Recognition of a Salipiger Tat signal sequence domain protein by a nanobody

A phenylalanine flanked in sequence by two glycines is the most distinctive residue of this site. It belongs to a Tat (twin-arginine translocation) pathway signal sequence domain protein from Salipiger, and the sequence used here may be a single domain of that protein. The binder is a nanobody (VHH) of 112 residues.

Target sequence: MRHQDAGALTGAPVPMCEPGGLVIGSGFVAGAGWAMELAHLAPGHMASLILLARDLYPHGALHDEAYARALLGYDRAREAPEVATGIAMLDAAALGFGYRRYVDMPETLRAGLRQEIPDCAFLARLRRELVTGLYGQPEACAAL

Starting nanobody: EVQLVESGGGLVQAGGSLRLSCVASGIDISDHIMAWYRQPPGNERDWVATIFGSLLNYADSVKGRFTVSRDNAKNTLYLQMNSLEPEDTATYYCWDANNDIWGQGTLVTVSS

A model of the two together, with the target as the first chain:
């Protein structure tokens, strides 16, 4: 089930801000008018994935919720460690550029970084999953 | 086995220039994320500049005055420092982010 009130899952919302206006808490990620409960992914990793997905396939007409839906297949015991490792790789690169995390970098630096790092299994899979996950949604068909 | 050795530091007047070098041995740094940091006397290390392939980034305090570059044939990272200010006085370190290896540092002193 992809929609839940963030307050209902954890009591009062915890105002933990992420770039792009996302809020994370214990076991959930939320944005304006939507929330998603996570079984296996750390909420911070899902928030990072949403930004990364938007970097890879920028569509101003799609809300972050559509990106979250496309990424929900990663919320599994087998996939969550792969995400954690992939995000850690990007965060390590960000540290070399003076930022604590990939998501803290300005958009132009994130774009440059993605062009310089080798296409690894994590990024290759993410690109493939996003094509199906984003463009198979009714919202993408209606908006694009 | 793997070493980074900085050189080129010294005493320079405000407004002057210096070029720092960081020679790598035991590794090929051409596809690594390489950075310069500096540690002012009595302070923590501060990030200065980073190079990765064609991607460059600079701390706001040095932007427009410092240029990071590398020479892959010499396996060497450079920092060209222009329009130096007394606030640039620090020990400058080369860092290989891929291996988490630091050089020994080279002291830059900028006098008024």

Residues are numbered sequentially along each chain, not by an antibody scheme. The phenylalanine is target F97, which lies in a helical stretch with A92, A93, L95 and G96, just ahead of loop residues G98 and Y99. A second helical stretch of the target supplies L109, G112, L113 and E116, followed by I117 in a loop. The starting nanobody meets this surface mainly through CDR2, assisted by I33 of CDR1 and W47 of the framework.

All structures and effects described here are computed rather than measured, each effect coming from a comparison of predicted interfaces. A script chooses the edits, and each mutant is made from the current lead, the best design up to that point.

1. The first mutant combines T50F and F52K in CDR2. Binder T50 hydrogen-bonds to the backbone of target G96 and rests against G96 and F97, while binder F52 lies against target F97, L113, E116 and I117. This pair of edits within the binding region is predicted to strongly disfavor binding, and both are dropped. The mutant cannot be placed on the target with confidence. A phenyl ring may be too large for position 50, and lysine may suit the largely nonpolar surroundings of position 52 poorly, but their effects cannot be separated.

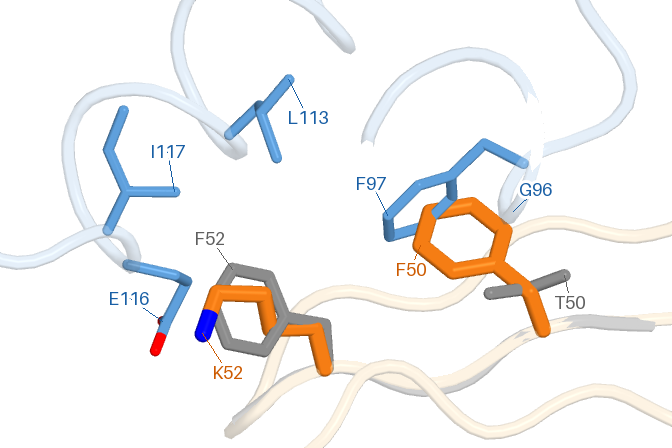
T50F and F52K, laid onto the earlier pose beside target G96, F97, L113, E116 and I117, with old side chains gray, new ones orange and target residues blue. These views use one predicted model apiece and draw its polar contacts as dashes; the text counts only contacts that most of the models share.

2. L55F replaces a CDR2 leucine that touches target F97, L109, G112 and L113. For binding to the target, the edit is predicted to be very harmful, so leucine stays. No reliable bound arrangement emerges. Both side chains are hydrophobic, which suggests that the difficulty is one of shape: a broad, rigid ring may not fit where leucine meets the helix.

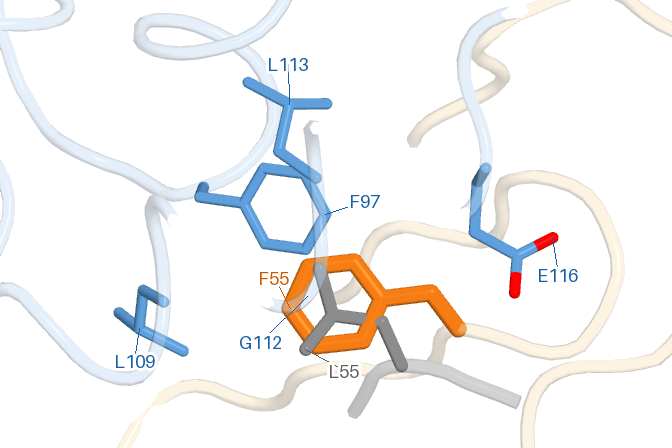
L55F with target F97, L109, G112, L113 and E116.

3. S54T adds a methyl group to a CDR2 serine that hydrogen-bonds to target E116 through both its backbone and its side chain. The computed effect on binding, judged against the current lead, is about neutral, and the edit is not kept. T54 makes the same bonds. The hydroxyl available to the glutamate is preserved, and the methyl group apparently adds little.

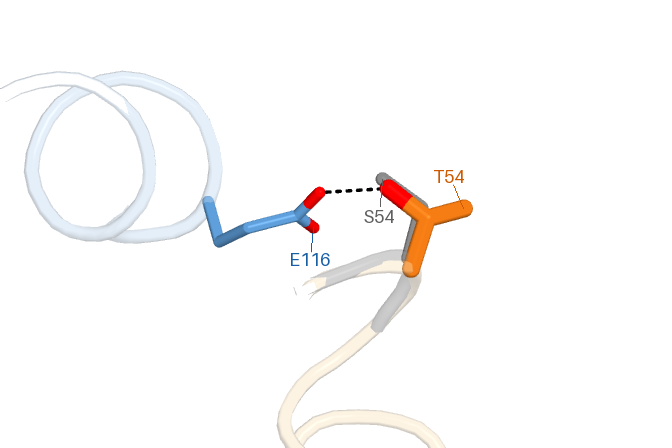
S54T with target E116.

4. T50N puts an amide in place of the threonine that bonds to the backbone of target G96 and sits against G96 and F97. In the prediction, this edit strongly disfavors binding, and the starting design remains the current lead. The position of the mutant on the target is uncertain. Asparagine can form hydrogen bonds, but its polar atoms lie farther out than a threonine hydroxyl, probably too far for so close an approach to the target backbone.

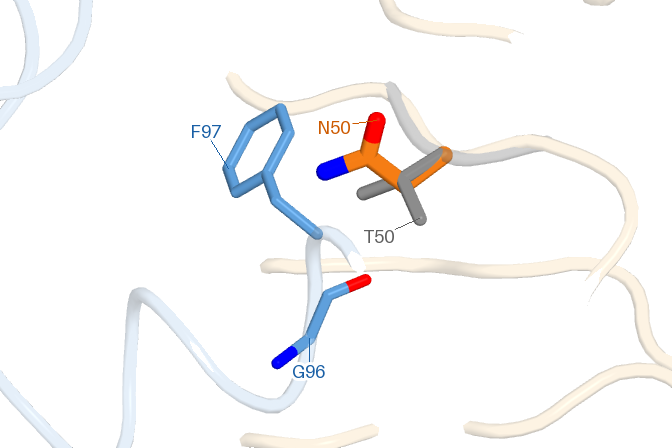
T50N, laid onto the earlier pose, with target G96 and F97.

5. A97Q lengthens a CDR3 alanine that only grazes target G96. For binding to the target, the edit is predicted to be beneficial, and this mutant becomes the current lead. Binder Q97 hydrogen-bonds to the backbone of target A92 and G96, while binder I33 loses its contact with G96. The likely reason for the gain is reach: small target residues leave their main chain accessible, and glutamine can carry an amide across a gap that alanine cannot span.

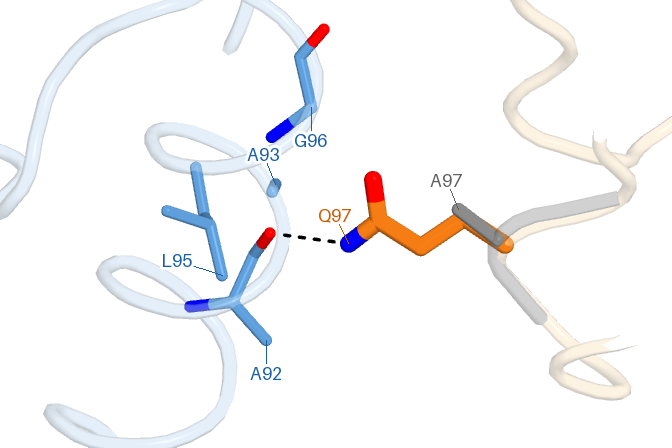
A97Q with target A92, A93, L95 and G96, the old binder laid onto the new pose.

6. N57G removes a CDR2 side chain that lies against target F97 and hydrogen-bonds to its backbone. Judged against the current lead, the predicted effect on binding is an improvement, and N57G is carried forward with A97Q. G57 merely brushes target F97 and L109, but binder I33 and Q97 both gain close contact with target G96. The missing side chain, or the flexibility of glycine, may let the rest of the nanobody settle better. A hydrogen bond can also be worth little once the cost of displacing water is paid.

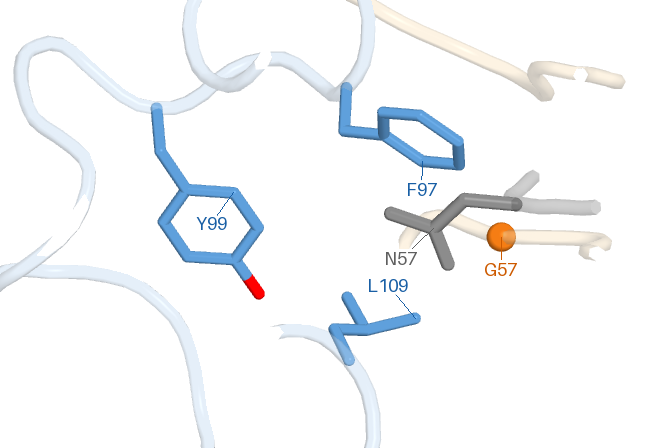
N57G with target F97, Y99 and L109.

7. I33L moves the branch point of a CDR1 side chain that touches target A93 and G96. The edit has an essentially neutral influence on modelled binding, and isoleucine is retained. L33 keeps those contacts and also reaches target F97, while binder Q97 ceases to rest against G96. The gain and the loss may simply cancel.

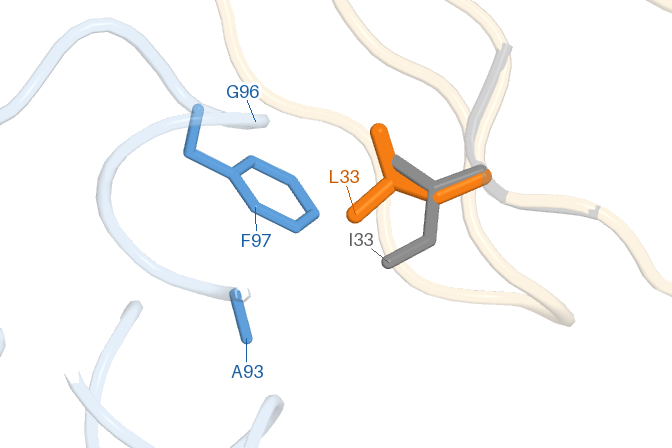
I33L with target A93, G96 and F97, the old binder laid onto the new pose.

8. I33W and G53R enlarge two residues at once. Binder I33 lies against target A93 and G96, and G53 in CDR2 makes only glancing contact with target E116. For predicted binding, the combination is very harmful, and neither edit is kept. No dependable complex is obtained, so there is no evidence of a salt bridge between the arginine and E116. Either bulky side chain could crowd the interface, and this mutant does not show which is responsible.

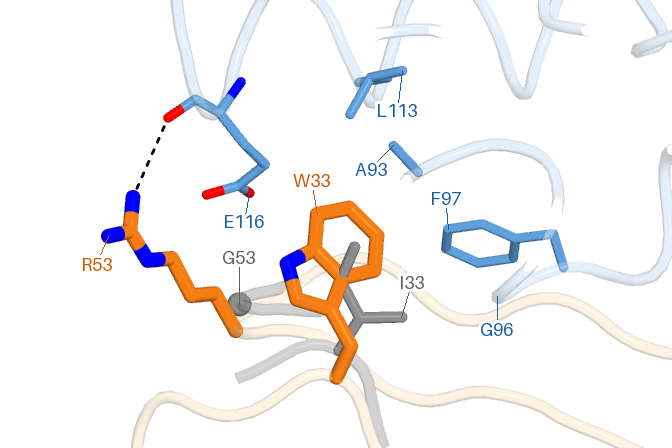
I33W and G53R with target A93, G96, F97, L113 and E116.

9. L55M substitutes an unbranched chain for the leucine, which in the current lead touches target F97, G112 and L113. The expected effect on binding is a reduction, and the edit is set aside. M55 keeps these neighbors and adds target L109 and E116. Elsewhere, however, binder I33 and Q97 lose their packing against target G96, and binder W47 loses target G98. The longer chain seems to gain local contact at the expense of the fit across the site.

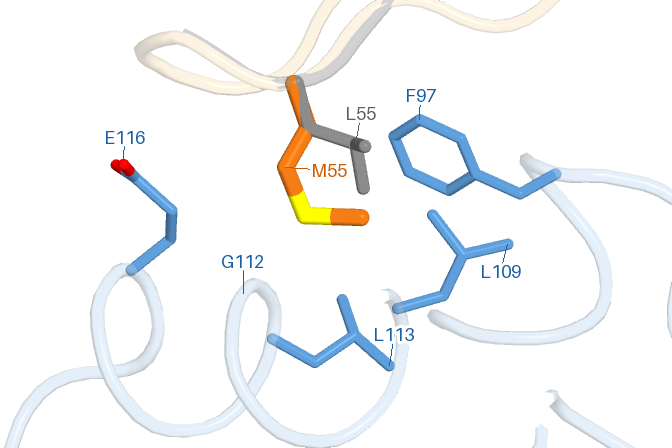
L55M with target F97, L109, G112, L113 and E116, the old binder laid onto the new pose.

10. F52H exchanges the phenyl ring that meets target F97, L113, E116 and I117 for an imidazole. This edit within CDR2 is computed to disfavor binding, so phenylalanine stays. H52 still touches F97 and E116 but no longer L113 or I117, and binder Q97 loses its close fit against target G96. The smaller, more polar ring probably covers the aliphatic part of the site less well.

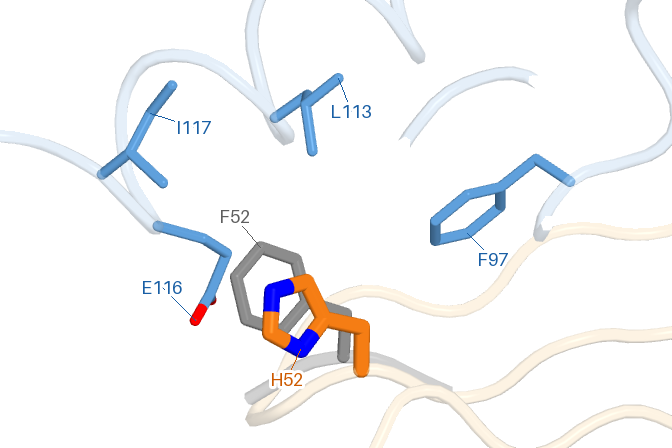
F52H with target F97, L113, E116 and I117.

11. I33M places a flexible thioether chain where isoleucine contacts target A93 and G96. For binding to the target, the edit is predicted to be of little consequence, and the current lead is unchanged. Like leucine, methionine adds contact with target F97 while the packing of binder Q97 against G96 is lost. Position 33 appears to accept several nonpolar shapes of similar size.

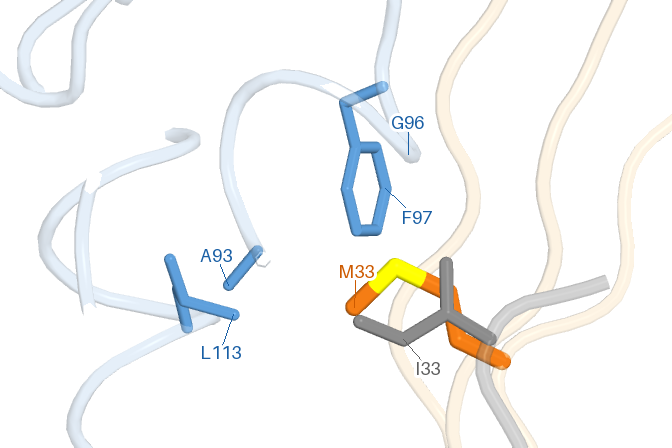
I33M with target A93, G96, F97 and L113.

12. I33V and W95I shrink two hydrophobic residues. Binder I33 touches target A93 and G96, and binder W95 in CDR3 leans on target L95. Their modelled effect on binding, relative to the current lead, is a large reduction, and both are discarded. The prediction settles on no trustworthy placement. Lost nonpolar coverage of the target helix is a plausible cause, although neither edit is tested alone.

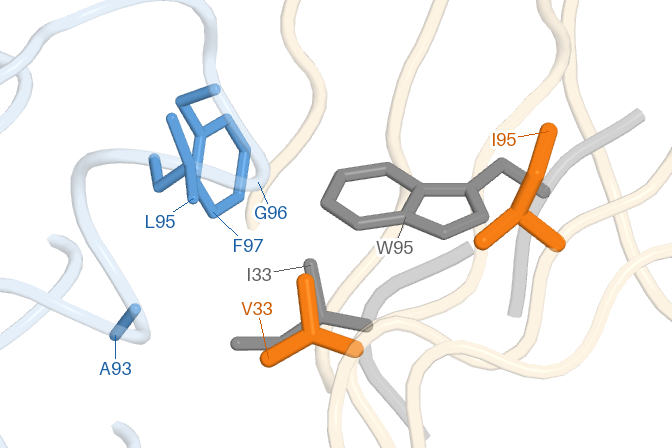
I33V and W95I with target A93, L95, G96 and F97.

13. T50V swaps a hydroxyl for a methyl group in the residue that bonds to the backbone of target G96 and contacts G96 and F97. The edit is expected to strongly disfavor binding and is not adopted. The complex is too uncertain for new contacts to be read. Because valine has nearly the shape of threonine, the result points to the hydroxyl and its hydrogen bond as the important feature.

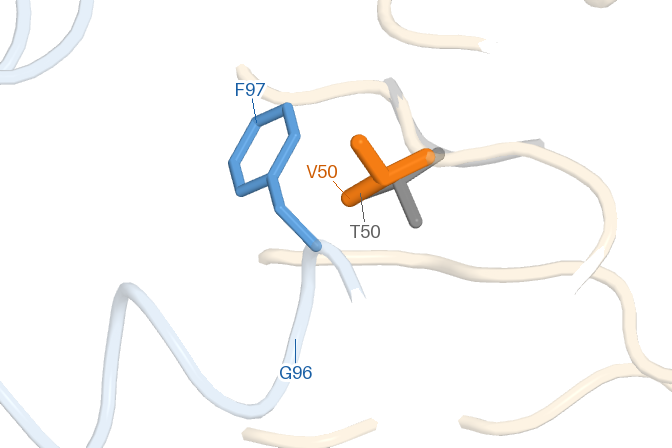
T50V, laid onto the earlier pose, with target G96 and F97.

14. L55I converts the leucine beside target F97, G112 and L113 into its isomer. For binding, the edit is computed to be very harmful, and leucine again stays. The mutant has no well-defined position on the target, so contacts cannot explain the size of the loss. Branching next to the backbone may disturb the CDR2 loop or its fit against the helix. Together with the phenylalanine and methionine mutants, this suggests a preference for the particular shape of leucine.

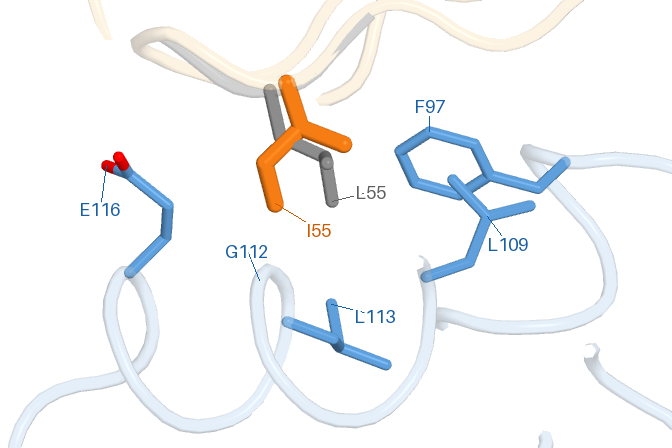
L55I with target F97, L109, G112, L113 and E116.

15. T50S and G53N come together in CDR2. Binder T50 bonds to the backbone of target G96 and touches G96 and F97, while binder G53 scarcely reaches target E116. Judged against the current lead, their predicted effect on binding is an improvement, and both are kept. S50 preserves the hydrogen bond and the F97 contact, though it no longer presses against G96. N53 lies against E116 and hydrogen-bonds to it, binder S54 gives up its backbone bond to E116, and binder I33 gains contact with F97. The benefit could come from the new amide, the smaller hydroxyl-bearing residue, or both.

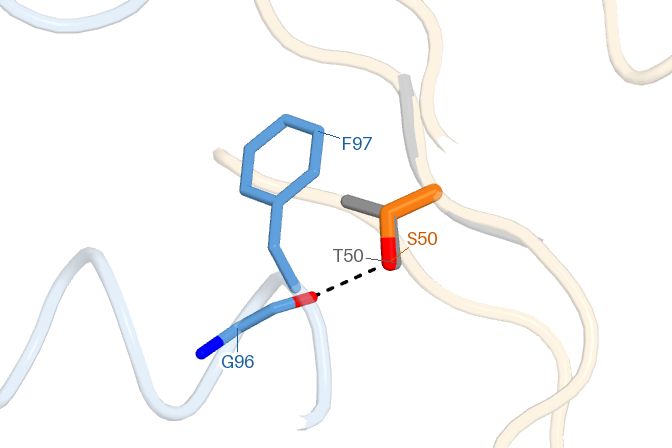
T50S with target G96 and F97.

The best design overall carries T50S, G53N, N57G and A97Q. It is predicted to bind far better than the starting nanobody, with moderate confidence in the modelled interface.

Final nanobody: EVQLVESGGGLVQAGGSLRLSCVASGIDISDHIMAWYRQPPGNERDWVASIFNSLLGYADSVKGRFTVSRDNAKNTLYLQMNSLEPEDTATYYCWDQNNDIWGQGTLVTVSS

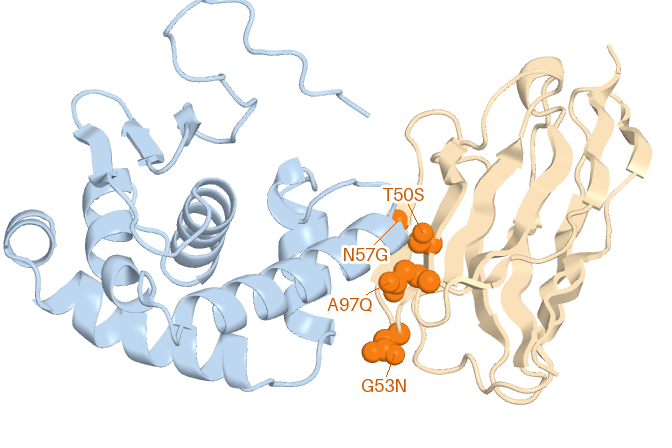
The whole final complex, with the target pale blue, the binder pale orange and the side chains that differ from the start as orange spheres.

The predictions favor a binder that surrounds target F97 with closely fitted nonpolar side chains. Phenylalanine at binder position 52 extends this cover to target L113 and I117, and leucine at 55 extends it to G112 and L113. Position 33 suits a medium-sized hydrophobic residue, with isoleucine, leucine and methionine about equal. Binder W47 lies over target F97, G98 and Y99, and binder W95 meets target L95, although the contribution of neither tryptophan is isolated.

Around this core, the predictions favor polar groups of suitable reach: a small hydroxyl-bearing residue at binder position 50 for the backbone of target G96, glutamine at 97 for the backbone around target A92, and a hydroxyl at 54 for target E116. Asparagine at 53 also engages E116, though it is tested only alongside serine at 50. Glycine is preferred to asparagine at 57. The changes to avoid are removing the hydroxyl at 50, putting a polar residue at 52, and replacing leucine at 55, even with a close hydrophobic relative. Bulky residues at both 33 and 53, or smaller ones at both 33 and 95, are also predicted to weaken binding greatly.